User: A leucine in a loop of this target, a PDZ domain-containing protein from a Candidatus Rokubacteria bacterium, sits at the heart of a nanobody's modelled site.

Target: MRLTSMPRAMVGERISAEFGFLLRDPEVQGGEATGRVGTTVPAIASVIRGGAADRAGLEAGDVILQINEQPVLSRDGAREALADASPERPLSLTVRRGGSRLSVTLPSP

Starting nanobody: QVQLVESGGGLVQAGGSLRLSCAASGFAVSEAAIGWYRQAPGKEREFVAAIYPKRPKTYYADSVKGRFTISRDNAKNTVYLQMNSLKPEDTAVYYCAVLRPNPNNPKDVEEYWGQGTQVTVSS

In silico complex, binder last:
Amino acid sequence: MRLTSMPRAMVGERISAEFGFLLRDPEVQGGEATGRVGTTVPAIASVIRGGAADRAGLEAGDVILQINEQPVLSRDGAREALADASPERPLSLTVRRGGSRLSVTLPSP
Amino acid sequence: QVQLVESGGGLVQAGGSLRLSCAASGFAVSEAAIGWYRQAPGKEREFVAAIYPKRPKTYYADSVKGRFTISRDNAKNTVYLQMNSLKPEDTAVYYCAVLRPNPNNPKDVEEYWGQGTQVTVSS
Repeated sequence: MRLTSMPRAMVGERISAEFGFLLRDPEVQGGEATGRVGTTVPAIASVIRGGAADRAGLEAGDVILQINEQPVLSRDGAREALADASPERPLSLTVRRGGSRLSVTLPSP
Repeated sequence: QVQLVESGGGLVQAGGSLRLSCAASGFAVSEAAIGWYRQAPGKEREFVAAIYPKRPKTYYADSVKGRFTISRDNAKNTVYLQMNSLKPEDTAVYYCAVLRPNPNNPKDVEEYWGQGTQVTVSS
């Protein structure tokens, strides 16, 4: 049996991937001149087609405000909250999309 | 009822320091997740720092780590952002914000923002 001793940030990213979404990368050097805009806000970078997030209507560009009733203010905060989640239970997200807010429940993958 | 008022912005030379304040009313800062964000002209609003109520846990954007410190004074119901070693790229309007679970529907969230305070760092 392989012993897994991962940092909680990596656990959080694995949980999001199991639910079928990835968080946007951290702030990127080079800024607007390279055409890339990094961010430290907890935004969705992509949603895996056919995964739980896709089936629940999550979209790239959504900004996560709350995970399982835990408010999140930053990408690192989102990863910490995801590390407390379980892929064997539904995951609740509240996101901001444009001027609207959406609450979604991602079924267990 | 919830109100956030930022203060402490201004013009400062590169290398200087400023302390921003976010005075809160309508809730206790000790019980909420509160953050600082900034927005420069033509750019998306970006996260700067946050302080959480449990396990006094703080988070910082990589661009400000080691230079900025977020803190909380529960008696004054105020959150601070101490900004040291300021650079021209720190020039922005700084906002504080609070996120709280809605007490009547905890899967919902209450989101409140201050009006912002301008920070200008000249070279």

What surrounds that leucine?

Expert: Numbering sequentially along each chain, it is target L73, enclosed by binder A33, Y37, F47, A50, Y52 and L99. Nearby, CDR3 hydrogen-bonds to target Q66, T94 and R101. All structures and outcomes here come from computer predictions, not measurements.

User: Binder A50 rests against target L73, and the backbone of binder K107 bonds to target Q66 and T94. What is predicted for the A50F, K107Y variant?

Expert: Decline, and a large one. No reliable pose emerges. Phenylalanine may crowd the space L73 occupies, though either replacement could be responsible.

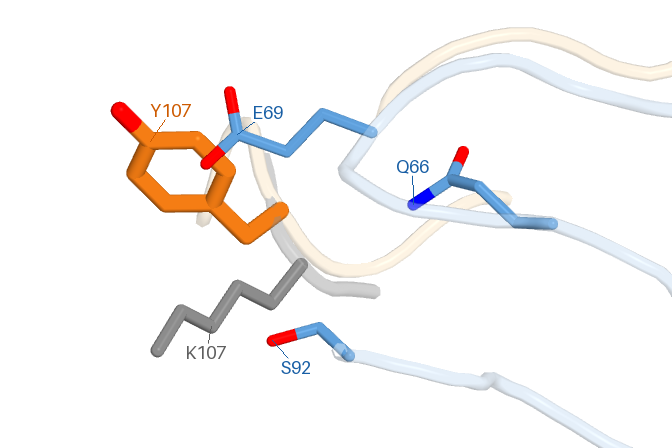
K107Y near target Q66, E69 and S92, overlaid on the earlier pose, with the old side chain gray, the new one orange and target residues blue. Here and below, any dashes link polar atoms that lie close in one sampled model; the text goes by what most predictions agree on, which may be fewer bonds.

User: Binder A33 also touches target L73. Which is predicted to bind more tightly, the starting design or a variant with A33N and K107S?

Expert: The starting design, by far. The variant has no dependable placement. Asparagine may be too polar beside leucine, and serine lacks lysine's reach and charge.

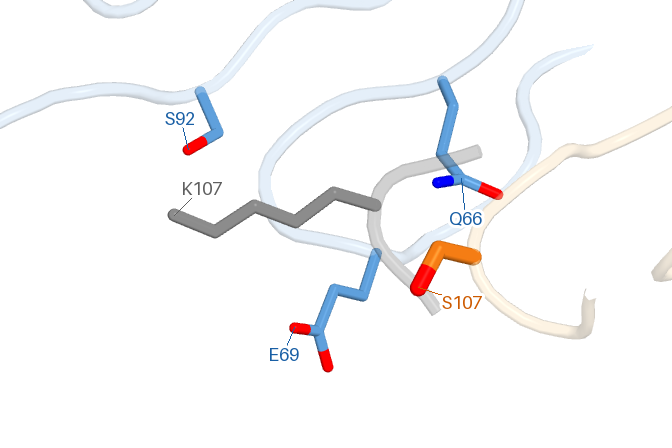
K107S overlaid on the earlier pose, near target Q66, E69 and S92.

User: Next come P101Q, N102R and K107R, all in CDR3. Binder P101 touches target P71, while N102 has no lasting contact. Is predicted binding up, down or flat?

Expert: Up, so this becomes the current lead. Binder Q101 still touches target P71 and adds hydrogen bonds to Q66 and the E69 backbone. Binder R107 forms a salt bridge with target E69, lies against S92 and keeps the backbone bond to T94. Binder R102 finds no steady partner. The new polar contacts plausibly outweigh binder E111 losing its salt bridge to target R101.

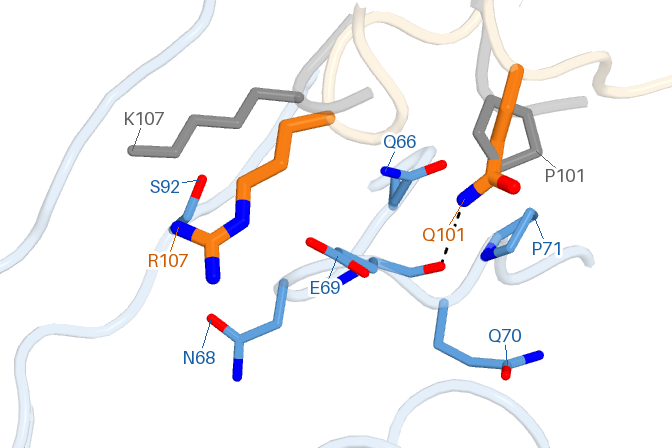
K107R and P101Q beside target Q66, N68, E69, Q70, P71 and S92.

User: Binder I34 grazes target L73, A50 sits against it, and D108 brushes target Q66 and R101. Do I34T, A50I and D108N improve or worsen modelled binding?

Expert: They worsen it greatly, leaving no trustworthy pose. Like phenylalanine, isoleucine at position 50 may take room that L73 needs, but it is not tested alone.

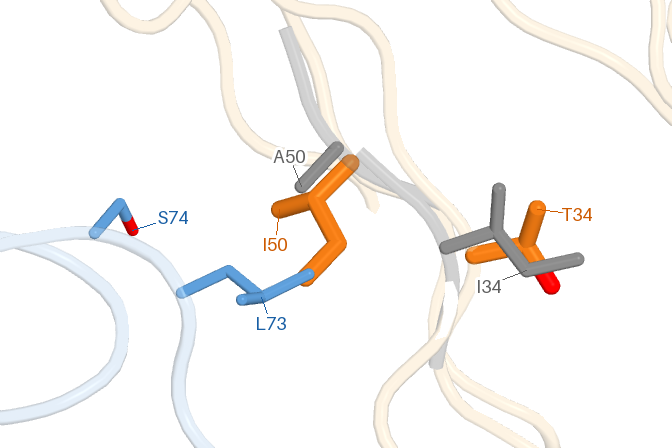
A50I and I34T near target L73 and S74.

User: Binder Y59 meets target D76, G77 and E80; L99 nestles against target L65, P71, V72 and L73; E110 skims target R101. Is binding expected to be better after Y59F, L99Y and E110P?

Expert: No, far worse. The nanobody shifts to another pose, with its F59 against target E13, R14 and A17, while Y99 and P110 hardly reach the target. Tyrosine may overfill leucine's hydrophobic niche, or proline may distort CDR3.

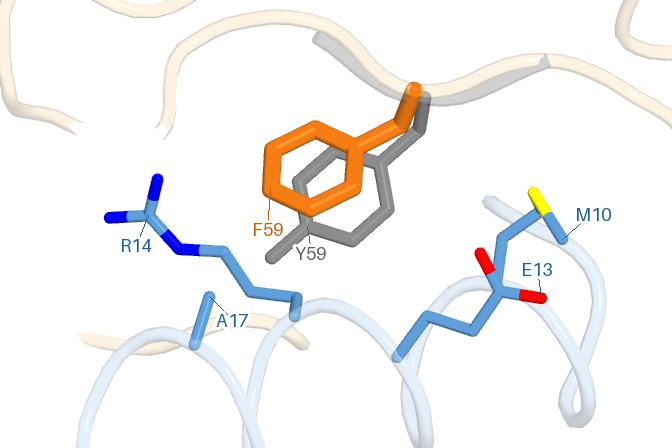
Y59F near target M10, E13, R14 and A17, with the old binder overlaid on the new pose.

User: Binder V109 lies against target Q66 and T94, its backbone bonded to target R101. How would you sum up the prediction for V109D with Y59R, at that tyrosine by target D76?

Expert: A steep decline, with no convincing pose. Arginine might seem suited to the acidic neighbors, but aspartate at 109 puts a charge where valine fits closely, probably at a cost.

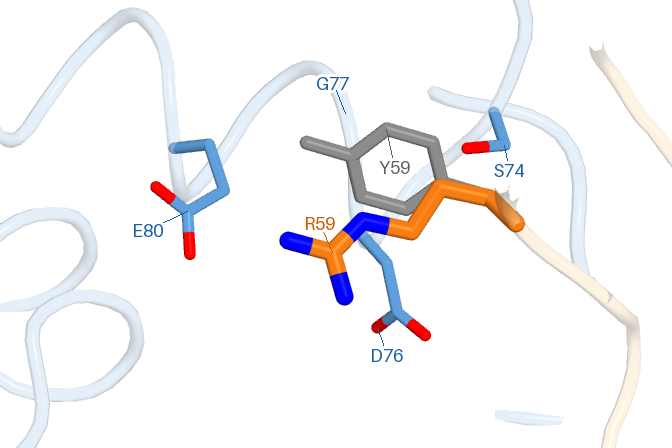
Y59R overlaid on the earlier pose, near target S74, D76, G77 and E80.

User: Binder A33 now touches target P71 and L73, Q101 bonds to target Q66 and E69, and V109 adjoins target T94. Does the model favor the current lead or A33L, Q101L and V109Y?

Expert: The current lead, by a wide margin. The variant cannot be placed reliably. Leucine cannot make glutamine's side-chain hydrogen bonds, and the added bulk at 33 and 109 may not fit.

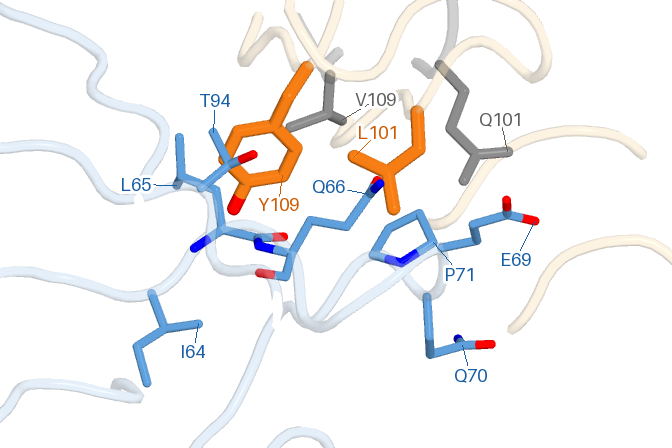
V109Y and Q101L overlaid on the earlier pose, near target L65, Q66, E69, P71 and T94.

User: Q101P and R107K restore the original residues where the binder now bonds to target Q66 and E69. Does predicted binding rise, fall or hold?

Expert: It falls. Binder P101 touches target P71 without the hydrogen bonds. Binder K107 bonds to target S92, T94 and S103 but makes no salt bridge with E69. Since binder R102 stays, this points to the Q101 and R107 pair as useful, without separating them.

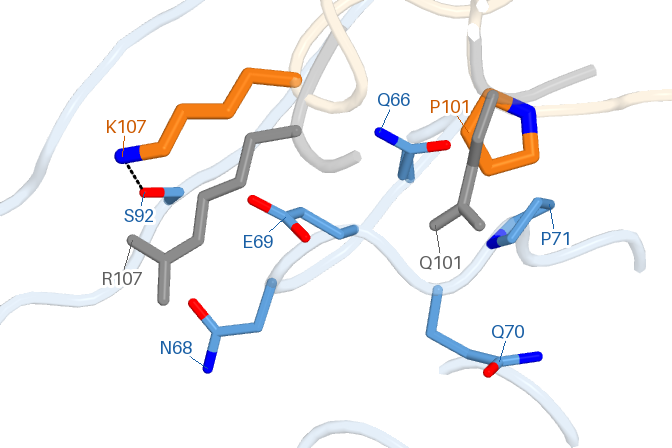
R107K and Q101P beside target Q66, N68, E69, Q70, P71 and S92.

User: Binder I34 only grazes target L73, and P56 in CDR2 has no regular contact. Are I34T and P56G predicted to help or hurt?

Expert: They help, and this variant becomes the current lead. The replaced residues' contacts don't explain it: T34 still only grazes L73, and G56 has no steady partner. Elsewhere, binder Y52 gains a hydrogen bond to the target P71 backbone, while binder Y59 leaves target E80. The loops may settle differently. I34T also appears in the poorly placed A50I variant, so it is unlikely to explain that result alone.

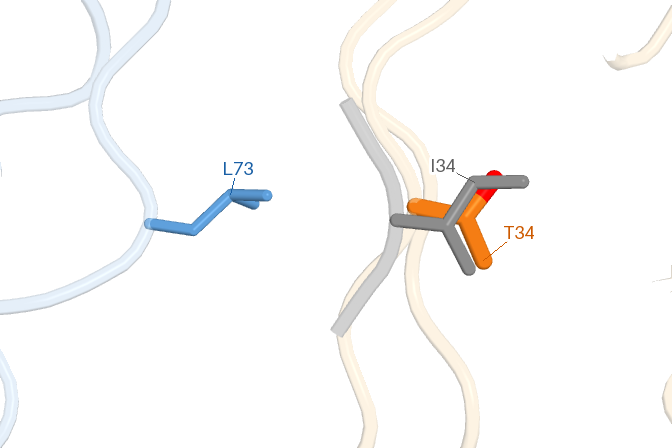
I34T beside target L73.

User: Binder Y52 now bonds to the backbone of target P71 and L73 and leans on L73, while V109 still meets target Q66 and T94. Is modelled binding better with Y52Q and V109F?

Expert: No, it is much worse, and the pose is unresolved. Glutamine can hydrogen-bond but offers no ring to cover L73, and phenylalanine may be too large at 109.

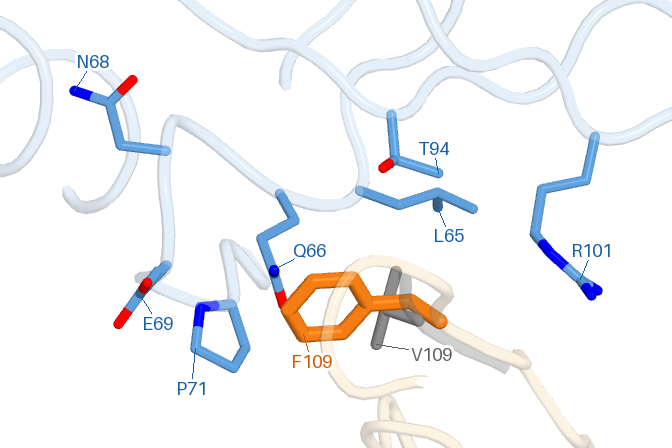
V109F overlaid on the earlier pose, near target L65, Q66, P71, T94 and R101.

User: Binder R107 pairs with target E69 and touches N68 and S92. Binder E111 pairs with target R96 and touches L65. What is the predicted consequence of R107Y and E111G?

Expert: A sharp decline. The nanobody moves, putting its Y107 against target G98 and its G111 loosely near target T39 and V41. Removing these charge pairs probably unmoors CDR3.

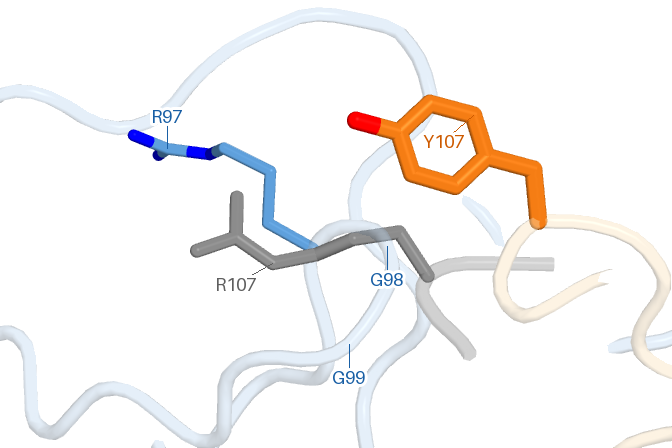
R107Y near target R97, G98 and G99, with the old binder overlaid on the new pose.

User: Binder T34 and G35 lie at the fringe of target L73, and Y52 bonds to its backbone. Which should bind more tightly in the model, the current lead or T34G, G35R and Y52F?

Expert: The current lead, by a long way. No credible pose appears. Phenylalanine lacks tyrosine's hydrogen-bonding hydroxyl, and arginine at 35 may intrude on the pocket for L73.

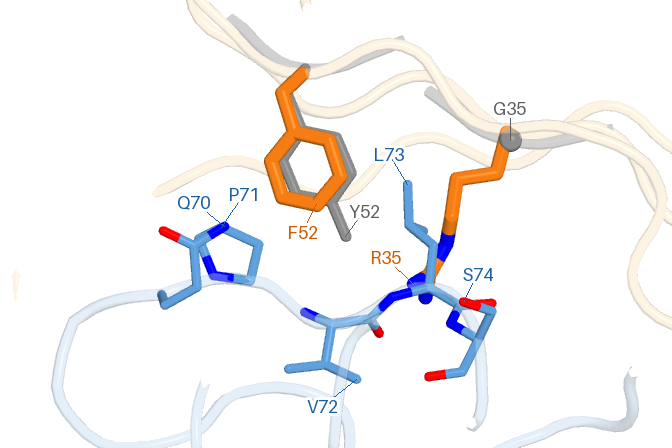
Y52F and G35R overlaid on the earlier pose, near target Q70, P71, V72, L73 and S74.

User: Binder Y52 and L99 both contact target P71 and L73. Up, down or flat for predicted binding after Y52K and L99V?

Expert: Far down, with no settled placement. Lysine gives up the aromatic face, and the shorter valine may leave a gap against the target's hydrophobic patch.

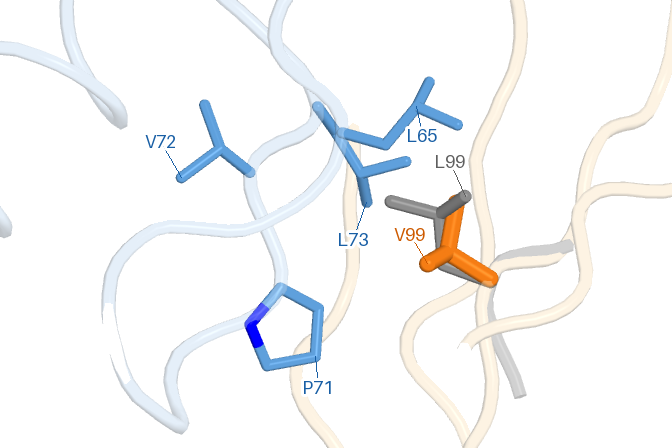
L99V overlaid on the earlier pose, near target L65, P71, V72 and L73.

User: Binder P106 touches target E69 and bonds through its backbone to Q66, while G35 is just within reach of target L73. Do G35I and P106Y improve or worsen the prediction?

Expert: They worsen it severely, and the complex is too uncertain to read. Position 35 may have no room for a side chain, and losing proline could loosen the CDR3 turn.

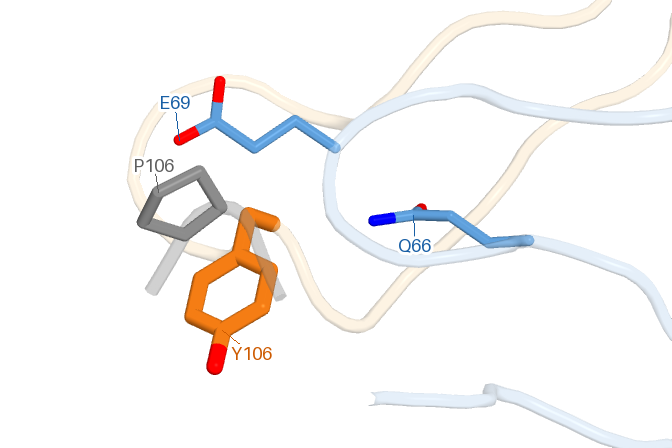
P106Y near target Q66 and E69.

User: In the current lead, binder D108 forms a salt bridge with target R101, R107 pairs with target E69, and Y52 holds the target P71 and L73 backbone. Is predicted binding better after Y52R, R107K and D108N?

Expert: No, it is worse. Binder R52 bonds to target Q70 instead, K107 bonds to target S92 and T94 without the E69 salt bridge, and N108 scarcely reaches target R101. Binder F47 also loses target L73. A new salt bridge from binder K57 to target E80 apparently cannot compensate.

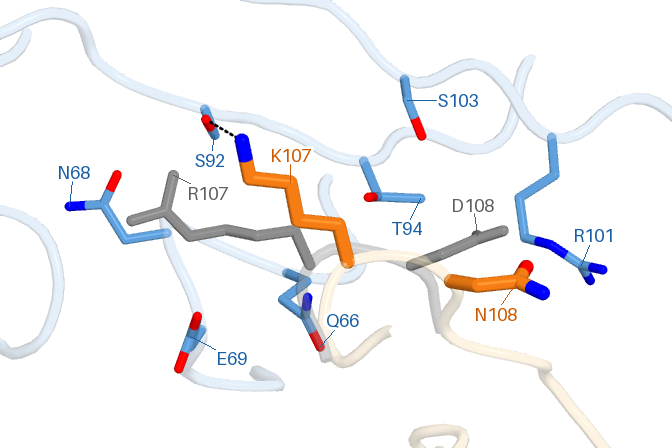
R107K and D108N near target Q66, E69, S92, T94 and R101.

User: Binder L99 fills the patch around target L65 and L73, and P106 adjoins target Q66 and E69. What is the modelled verdict on L99Y with P106A?

Expert: A large decline, without a reliable pose. Both variants carrying Y99 fare badly, which is consistent with crowding, although alanine may also relax the turn at 106.

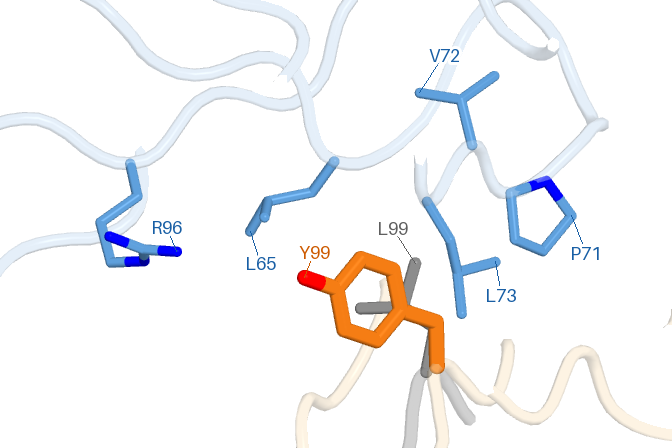
L99Y near target L65, P71, V72, L73 and R96.

User: Which design comes out best overall?

Expert: The one carrying I34T, P56G, P101Q, N102R and K107R. It is predicted to bind far better than the start, with moderate confidence in its interface.

Final nanobody: QVQLVESGGGLVQAGGSLRLSCAASGFAVSEAATGWYRQAPGKEREFVAAIYPKRGKTYYADSVKGRFTISRDNAKNTVYLQMNSLKPEDTAVYYCAVLRQRPNNPRDVEEYWGQGTQVTVSS

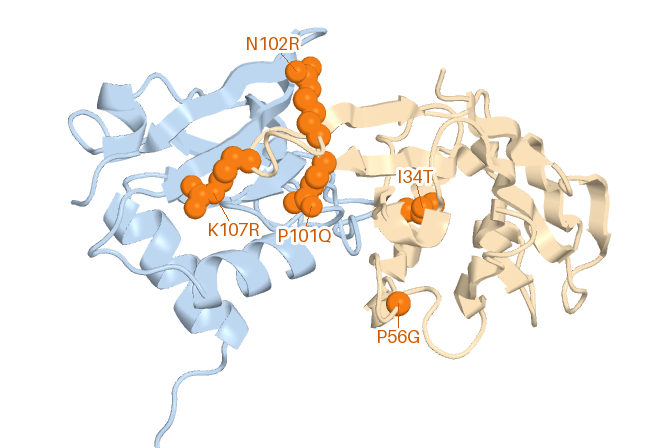
The final complex, with the target pale blue, the binder pale orange and side chains that differ from the start as orange spheres.

User: What does this target want from a binder?

Expert: The predictions favor a snug pocket for target L73: small residues at binder 33, 35 and 50, aromatic walls from Y37, F47 and Y52, and leucine at 99. Tyrosine suits 52 because it both covers L73 and bonds to the target backbone.

Along CDR3, they favor glutamine at 101 for target Q66 and E69, proline at 106, arginine at 107 for target E69, and compact valine at 109. Acidic residues at binder 108 and 111 complement target R101 and R96.

They argue against adding bulk to the pocket, putting charge or a ring at 109, and removing the CDR3 salt bridges. Because every variant combines replacements, these preferences for individual positions remain inferences.